Q: The target is a YbhB/YbcL family Raf kinase inhibitor-like protein: MRRLVLVSAGLLSVLVAQGAEMDLNSQAFRPGGMIPAKYTCDGADISPPLTLPDPPAGTKSFALIMDDPDAPVGTWVHWVIWNIPATTRALEENIPKTASLPNGARQGTNDFKRIGYGGPCPPSGTHRYFFKLYALDTTLNLPPETTKSVLEDTMRGHILVQADLIGKYTR

The starting binder is a nanobody: QVQLQESGGGLVQPGGSLRLSCAASGSISDLSVVGWYRQAPGKQREPVAISLSAGTLRYAEPVKGRFTISRDNAQNKVYLQMNSLKPEDTAVYYCWLFRLPTMRHSWGQGTQVTVSS

Predicted starting complex, target first:
Amino acid sequence: MRRLVLVSAGLLSVLVAQGAEMDLNSQAFRPGGMIPAKYTCDGADISPPLTLPDPPAGTKSFALIMDDPDAPVGTWVHWVIWNIPATTRALEENIPKTASLPNGARQGTNDFKRIGYGGPCPPSGTHRYFFKLYALDTTLNLPPETTKSVLEDTMRGHILVQADLIGKYTR
Amino acid sequence: QVQLQESGGGLVQPGGSLRLSCAASGSISDLSVVGWYRQAPGKQREPVAISLSAGTLRYAEPVKGRFTISRDNAQNKVYLQMNSLKPEDTAVYYCWLFRLPTMRHSWGQGTQVTVSS
């Protein structure tokens, strides 16, 4: 009658794959954690701070799409932004809600029918919010009314690597 | 603040029909998202039928082909036509309005629908 609780700690081999090429993080919440109300419709409704990784060689720009697949209508698009300079390592909180940013980045139209960031605003329950960062081998020439679908179509064939950050919010 | 009031609930036999109405106290614009949620005993409130701008409609799988949402923005009304009702459709039905670009949610008080022999 012998059993070993020992099976040791071998728990981490999977974590290596997660960070293999590119990681996106925020100082405001942990991956899979709750997004503070400050960044939602229950607060100031401003974009959270994001820490951008070193991209792979050949990266000319970043693009980012934030969306909610748990919305009652299907995926709800919260943020569309592209032409973030490849040298960018942080997006400070409260990115202006304008089509053009001082660093040369551009913002498109979200599903709230506004340009720039629109925060979590679920009707009820807990929703997941995906911040999807793309390292691109080009810059993009797109108009200010650009939506998620137009950005995705234009990025096709130019994506070097993608990183996801997931936050949650409950109402 | 927009107030919502549901009506048209009641008791109906399996296979029957009901039409729910929702009256809004203020304007329902073309940008607004409107819909119906339901909550069965012991369950979480769930979406049933949603009308987005530009006529896009979404239905929960259990109600597809049986339920039809419609809206009359001029009259500030939202409707749910429920056909071929089943006992599992028994719930309190809530009208829901999401106003854009302000991101404001409004809920009705609910109307009971009971499908029973």
């Amino acid at each position: 009658m012998r059993r070993l609780v020992l099976v040791s700690a071998g728990l981490l081999s999977v974590l290596v794959a997660q960070g293999a090429e590119m990681d996106l993080n925020s100082q405001a919440f942990r991956p899979g954690g709750m997004i503070p109300a400050k960044y939602t419709c229950d607060g100031a409704d401003i974009s959270p701070p994001l820490t951008l990784p070193d991209p792979p060689a050949g990266t000319k720009s970043f693009a980012l799409i934030m969306d909610d697949p748990d919305a009652p209508v299907g995926t709800w698009v919260h943020w569309v932004i592209w032409n973030i300079p490849a040298t960018t390592r942080a997006l400070e909180e409260n990115i202006p809600k304008t089509a053009s940013l001082p660093n040369g980045a551009r913002q498109g139209t979200n599903d709230f029918k506004r340009i720039g960031y629109g925060g979590p605003c679920p009707p009820s329950g807990t929703h997941r919010y995906f911040f999807k960062l793309y390292a691109l081998d080009t810059t993009l020439n797109l108009p200010p009314e650009t939506t998620k679908s137009v950005l995705e179509d234009t990025m096709r064939g130019h994506i070097l690597v993608q990183a996801d950050l997931i936050g949650k919010y409950t109402r | 603040q927009v107030q919502l009031q549901e009506s048209g609930g009641g008791l109906v036999q399996p296979g029957g029909s009901l039409r729910l109405s929702c009256a809004a106290s203020g304007s329902i614009s073309d940008l607004s998202v409107v819909g119906w949620y339901r909550q069965a005993p012991g369950k979480q409130r769930e979406p049933v039928a949603i009308s987005l701008s530009a006529g896009t409609l979404r239905y929960a799988e259990p109600v597809k082909g049986r339920f039809t949402i419609s809206r009359d923005n001029a009259q500030n009304k939202v409707y749910l036509q429920m056909n071929s009702l089943k006992p599992e459709d028994t719930a309190v039905y809530y009208c829901w309005l999401f106003r854009l670009p302000t991101m404001r949610h409004s809920w009705g008080q609910g109307t009971q629908v009971t499908v029973s022999s």

Where do they meet?

A: At target W76, on a strand, and the surrounding target loops, including P72 to T75, D111 to R114 and C121 to P123. Numbering runs sequentially along each chain, not by an antibody scheme. All structures and binding effects here are computed, not measured in a laboratory. Each mutant is compared with its parent, the best design so far.

Q: In CDR3, F98 rests against target W76 and F112. Is F98→L expected to raise or lower affinity?

A: It is expected to lower it sharply, and no reliable bound arrangement emerges. Leucine probably cannot replace the broad ring between those aromatic side chains.

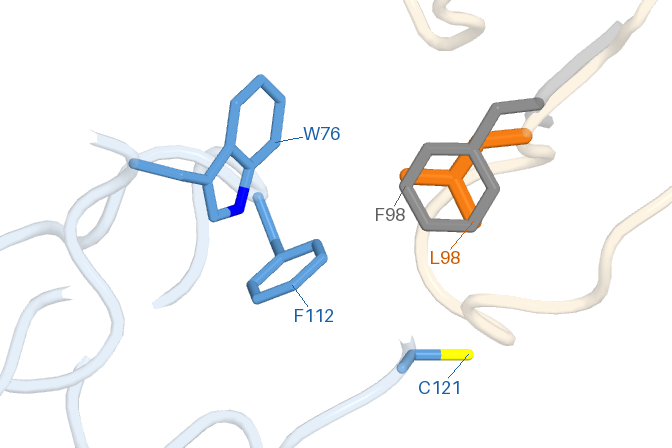
F98→L, with the old side chain in gray, the new in orange, and target W76, F112 and C121 in blue. Only one of the repeated predictions is pictured each time, with dashes for its possible hydrogen bonds; some don't hold up in repeat predictions, and the text doesn't count them.

Q: P101, also in CDR3, lies against target R114. What does P101→I do to the interaction?

A: It is predicted to tighten it, and this mutant becomes the parent. I101 only grazes target F112 and R114, so the benefit may come from freeing the backbone of proline's constraint. Binder H105 gains target P122 but loses its hydrogen bond to R171, and binder V33 leaves target W76.

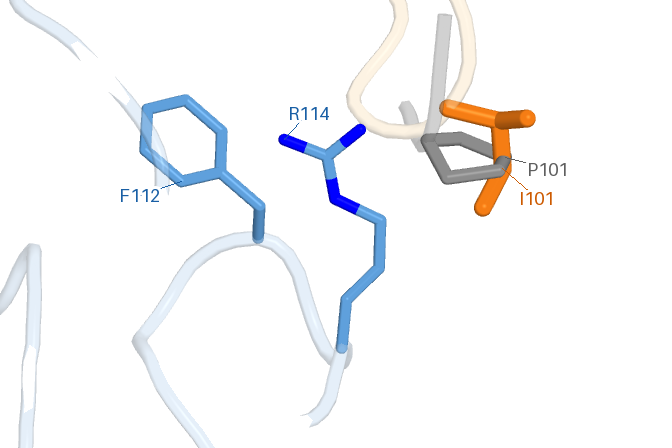
P101→I beside target F112 and R114.

Q: In CDR2, S53 brushes target K113, while A54 has no consistent contact. How would S53→D + A54→E change engagement?

A: Modelled engagement strengthens, and both changes carry forward. Their own contacts stay much the same, but binder L100 gains packing with target K113 and a backbone hydrogen bond to R114. Binder P47 replaces L52 against target V73. Negative charge plausibly suits the target's basic loop, though neither change can be credited alone.

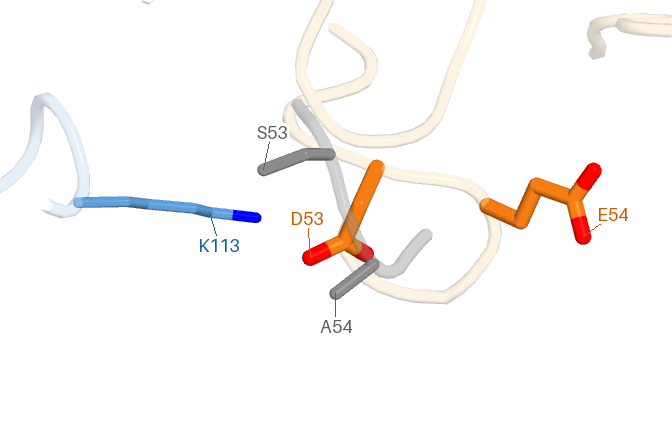
S53→D + A54→E with target K113.

Q: Y59 in CDR2 grazes target V73. How does Y59→F compare with the parent?

A: It is predicted to roughly match the parent, which stays. Phenylalanine keeps the marginal contact, suggesting the hydroxyl contributes little.

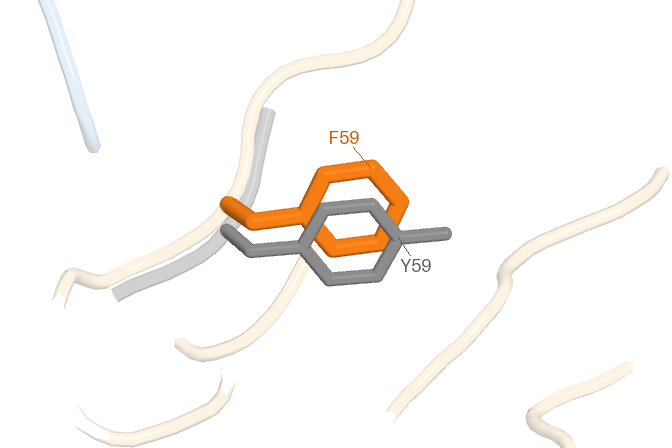
Close-up of Y59→F.

Q: Binder I101 brushes target R114, while CDR3's H105 hydrogen-bonds to the target's C121 backbone and lies against P122 and P123. Is I101→Q + H105→R predicted to be the better binder?

A: No, it is predicted to be far worse, with no dependable pose. Arginine may not fit where the compact histidine ring sits, but the glutamine could also be responsible.

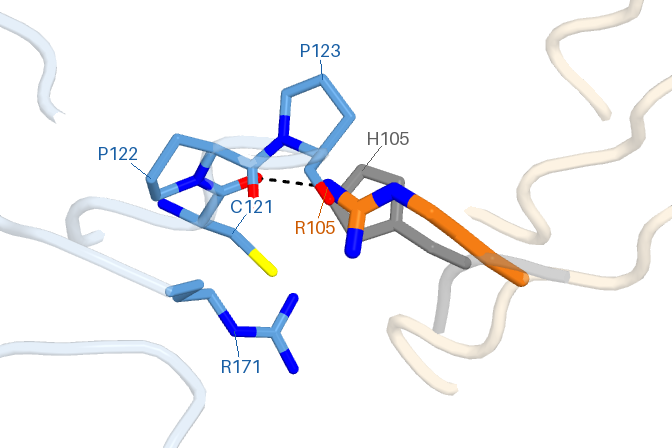
H105→R with target C121, P122, P123 and R171.

Q: CDR3's L100 contacts target W76, F112 and K113, and its backbone bonds to R114, which binder I101 skims. Is L100→Y + I101→G expected to enhance or reduce affinity?

A: A large reduction is expected. Y100 keeps target W76 and K113 but loses F112 and the backbone bond, while G101 still skims R114. Tyrosine may fit poorly, or glycine may leave the loop too flexible.

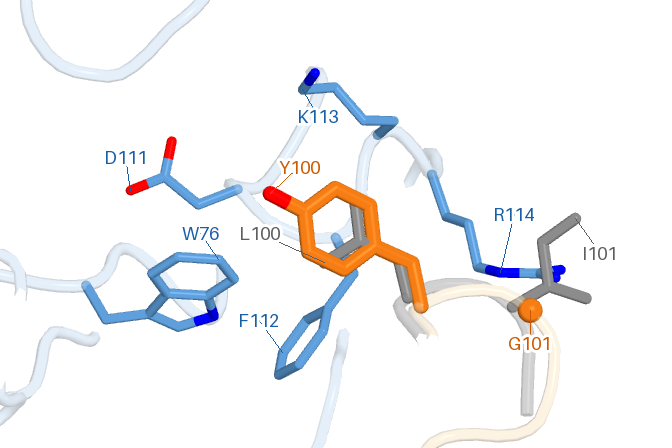
L100→Y + I101→G with target W76 and D111 to R114.

Q: L31 in CDR1 lightly touches target K113. What does L31→I + L100→Q do, replacing also the leucine on target W76 and F112?

A: It loosens the predicted interaction. I31 has no stable contact. Q100 keeps the packing partners and bonds to the target's D111 backbone, but loses the bond to R114. A polar amide may suit this aromatic patch less well than leucine, although the two changes are not separated.

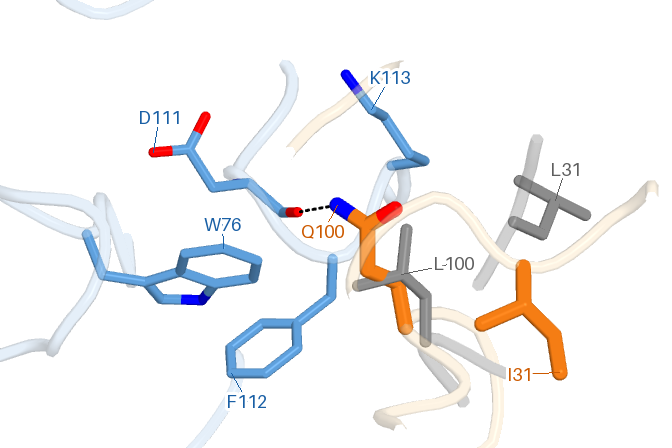
L31→I + L100→Q with target W76, D111, F112 and K113.

Q: Binder I101 has only that faint contact with target R114. How would restoring proline, I101→P, change engagement?

A: Computed engagement weakens greatly. P101 grazes target F112 and R114, while binder L100 loses its K113 packing and its bond to R114. This supports the idea that position 101 matters through loop shape, helping to place its neighbor.

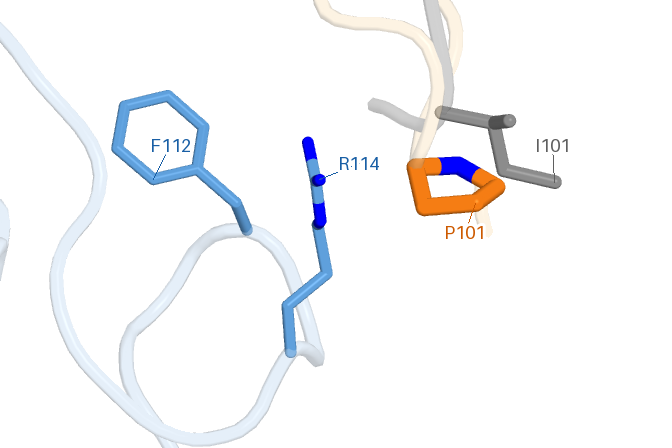
I101→P beside target F112 and R114.

Q: How does L100→W, enlarging the side chain against target W76, F112 and K113, compare with the parent?

A: It is predicted to fall far short, and the binder cannot be placed with confidence. The indole is probably too bulky. Together with the tyrosine and glutamine mutants, this suggests a preference for a moderately sized hydrophobic group.

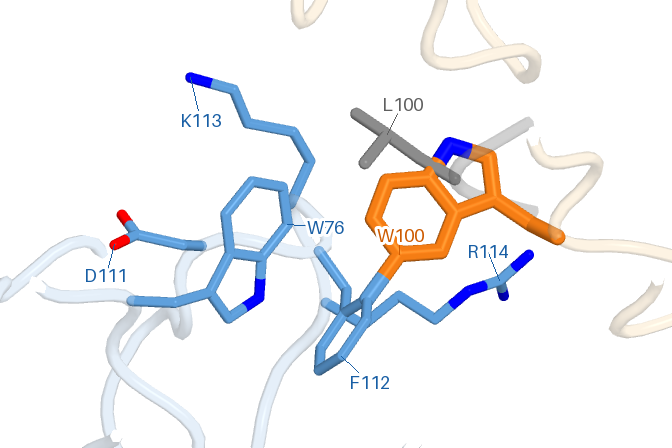
L100→W with target W76 and D111 to R114.

Q: M103 in CDR3 touches target C41, D45, F112 and C121. Is M103→L predicted to bind better?

A: Yes, it is predicted to be better, and it becomes the parent. L103 keeps just target C41 and F112. Elsewhere, binder L31 settles against target K113, and binder R58 gains a hydrogen bond to the target's T75 backbone. The shorter, less flexible leucine may let the whole binder seat better.

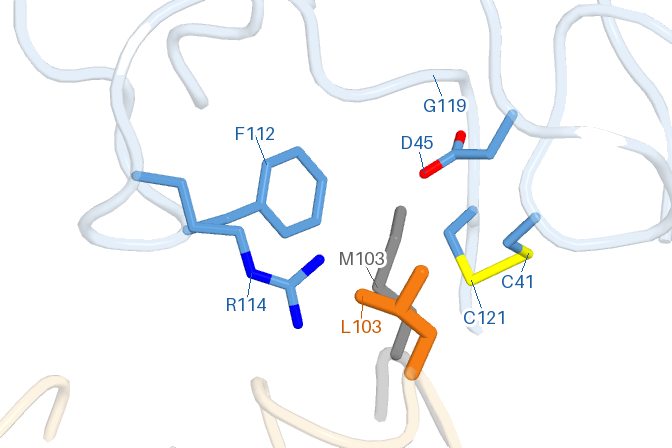
M103→L with target C41, D45, F112, R114, G119 and C121.

Q: Besides making that bond, CDR2's R58 lies against target V73. Is R58→Q expected to raise or lower affinity?

A: It is expected to lower it greatly. Q58 retains target V73 but not the T75 bond, and binder F98 loses target W76. Arginine's reach probably helps anchor this side of the interface.

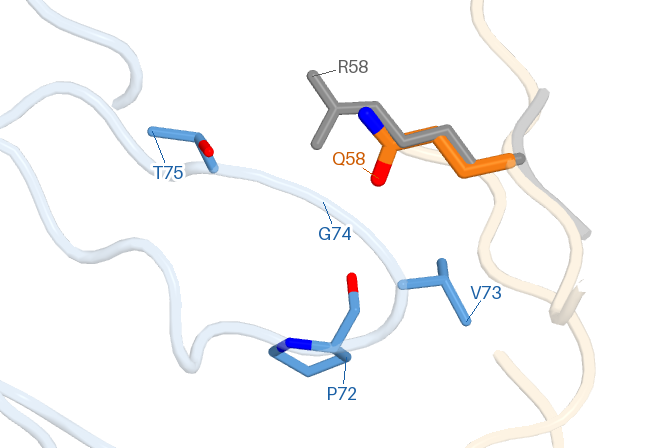
R58→Q with target P72, V73, G74 and T75.

Q: In this parent, R58 holds target V73 and T75, and I101's backbone bonds to target R114. What does R58→H + I101→W do to the interaction?

A: The modelled interaction loosens. W101 keeps the backbone bond. H58 stays on target V73 but bonds to the backbone of P72 instead of T75, and binder F98 again loses target W76. The substitute bond may hold the binder differently, though tryptophan could share the blame.

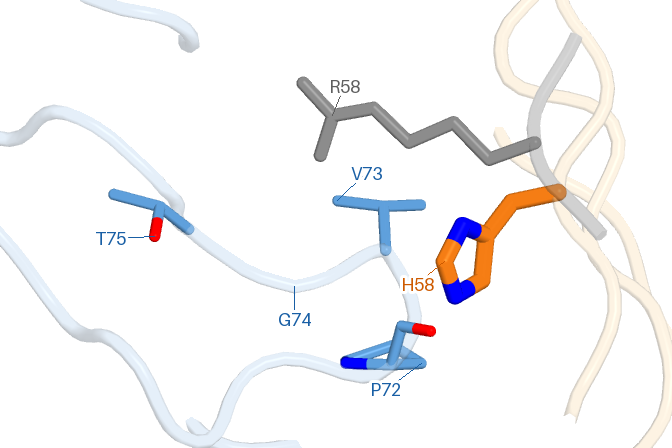
R58→H with target P72, V73, G74 and T75.

Q: I50 in CDR2 sits against target P72 and V73. How does I50→L measure up to the parent?

A: It is predicted to underperform. L50 touches the same residues, but binder R58 loses its bond to target T75, and binder V33 and F98 both lose target W76. Merely moving a side-chain branch seems enough to shift the fit.

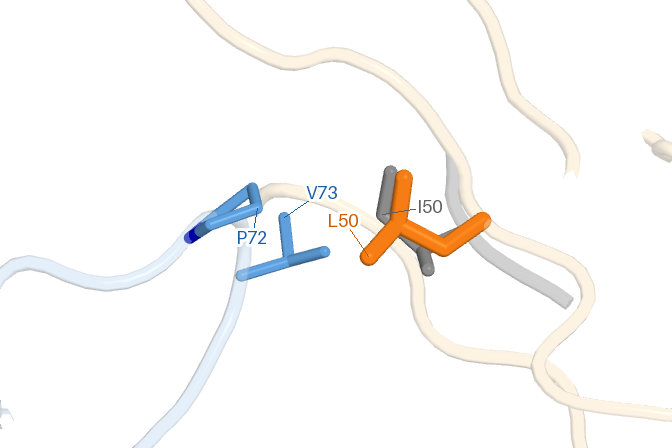
I50→L beside target P72 and V73.

Q: V33 in CDR1 contacts target W76 in the parent. Is V33→Y predicted to be the better binder?

A: No, it is predicted to be much worse. There is no trustworthy complex to inspect, but tyrosine probably overfills a space suited to valine.

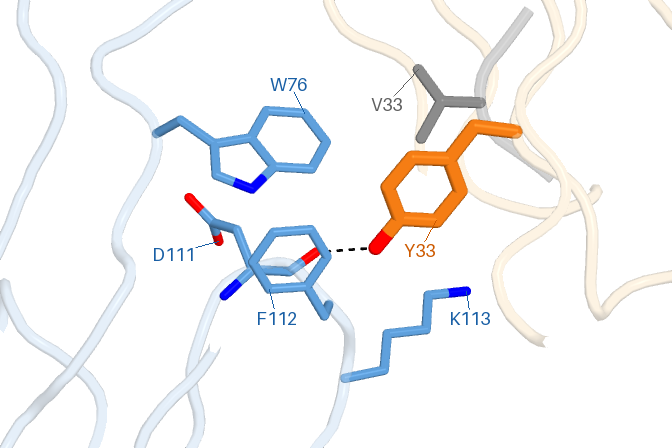
V33→Y with target W76, D111, F112 and K113.

Q: CDR2's L52 skims target W76, and binder L103 rests on target C41 and F112. Is L52→Y + L103→F expected to enhance or reduce affinity?

A: A steep reduction is expected, without a convincing bound pose. Either new ring could crowd the interface, and their effects cannot be told apart.

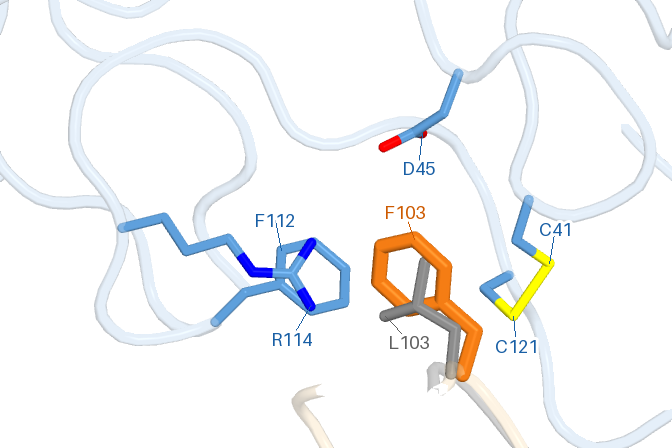
L103→F with target C41, D45, F112, R114 and C121.

Q: Which design comes out best overall?

A: The one carrying S53→D + A54→E + P101→I + M103→L. It is predicted to be far better than the start, with a confidently modelled interface. Its sequence is: QVQLQESGGGLVQPGGSLRLSCAASGSISDLSVVGWYRQAPGKQREPVAISLDEGTLRYAEPVKGRFTISRDNAQNKVYLQMNSLKPEDTAVYYCWLFRLITLRHSWGQGTQVTVSS

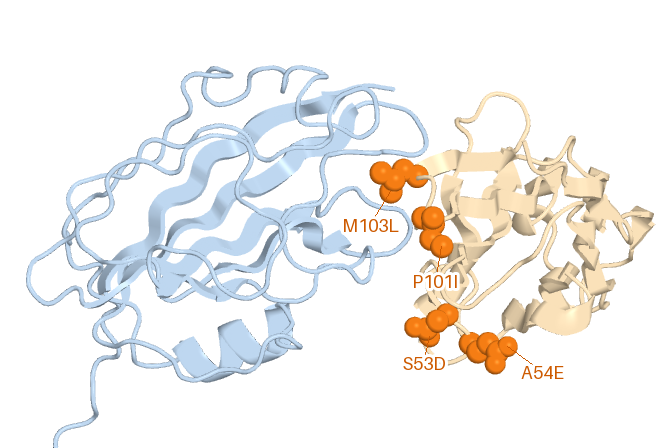
The final complex, with the target pale blue, the binder pale orange and the changed side chains as orange spheres.

Q: What does this target want from a binder?

A: The predictions favor closely fitted hydrophobic cover over target W76 and F112: an aromatic F98, a small V33, and leucines at 100 and 103. They favor isoleucine over proline at 101, in a CDR3 whose backbone bonds to target R114. The acidic pair in CDR2 is also favored, with D53 forming a salt bridge to target K113 in the final model.

On one flank, binder P47 and I50 cover target P72 and V73, while the long R58 reaches the target's T75 backbone. On the other, binder H105 bonds to the target's C121 backbone and joins binder W96 against target P123.

The predictions argue against bulky rings at binder positions 33 and 100, shrinking F98, shortening R58 and rebranching I50. The cases against polar Q100, R105 and F103 are less certain, since each comes with another change.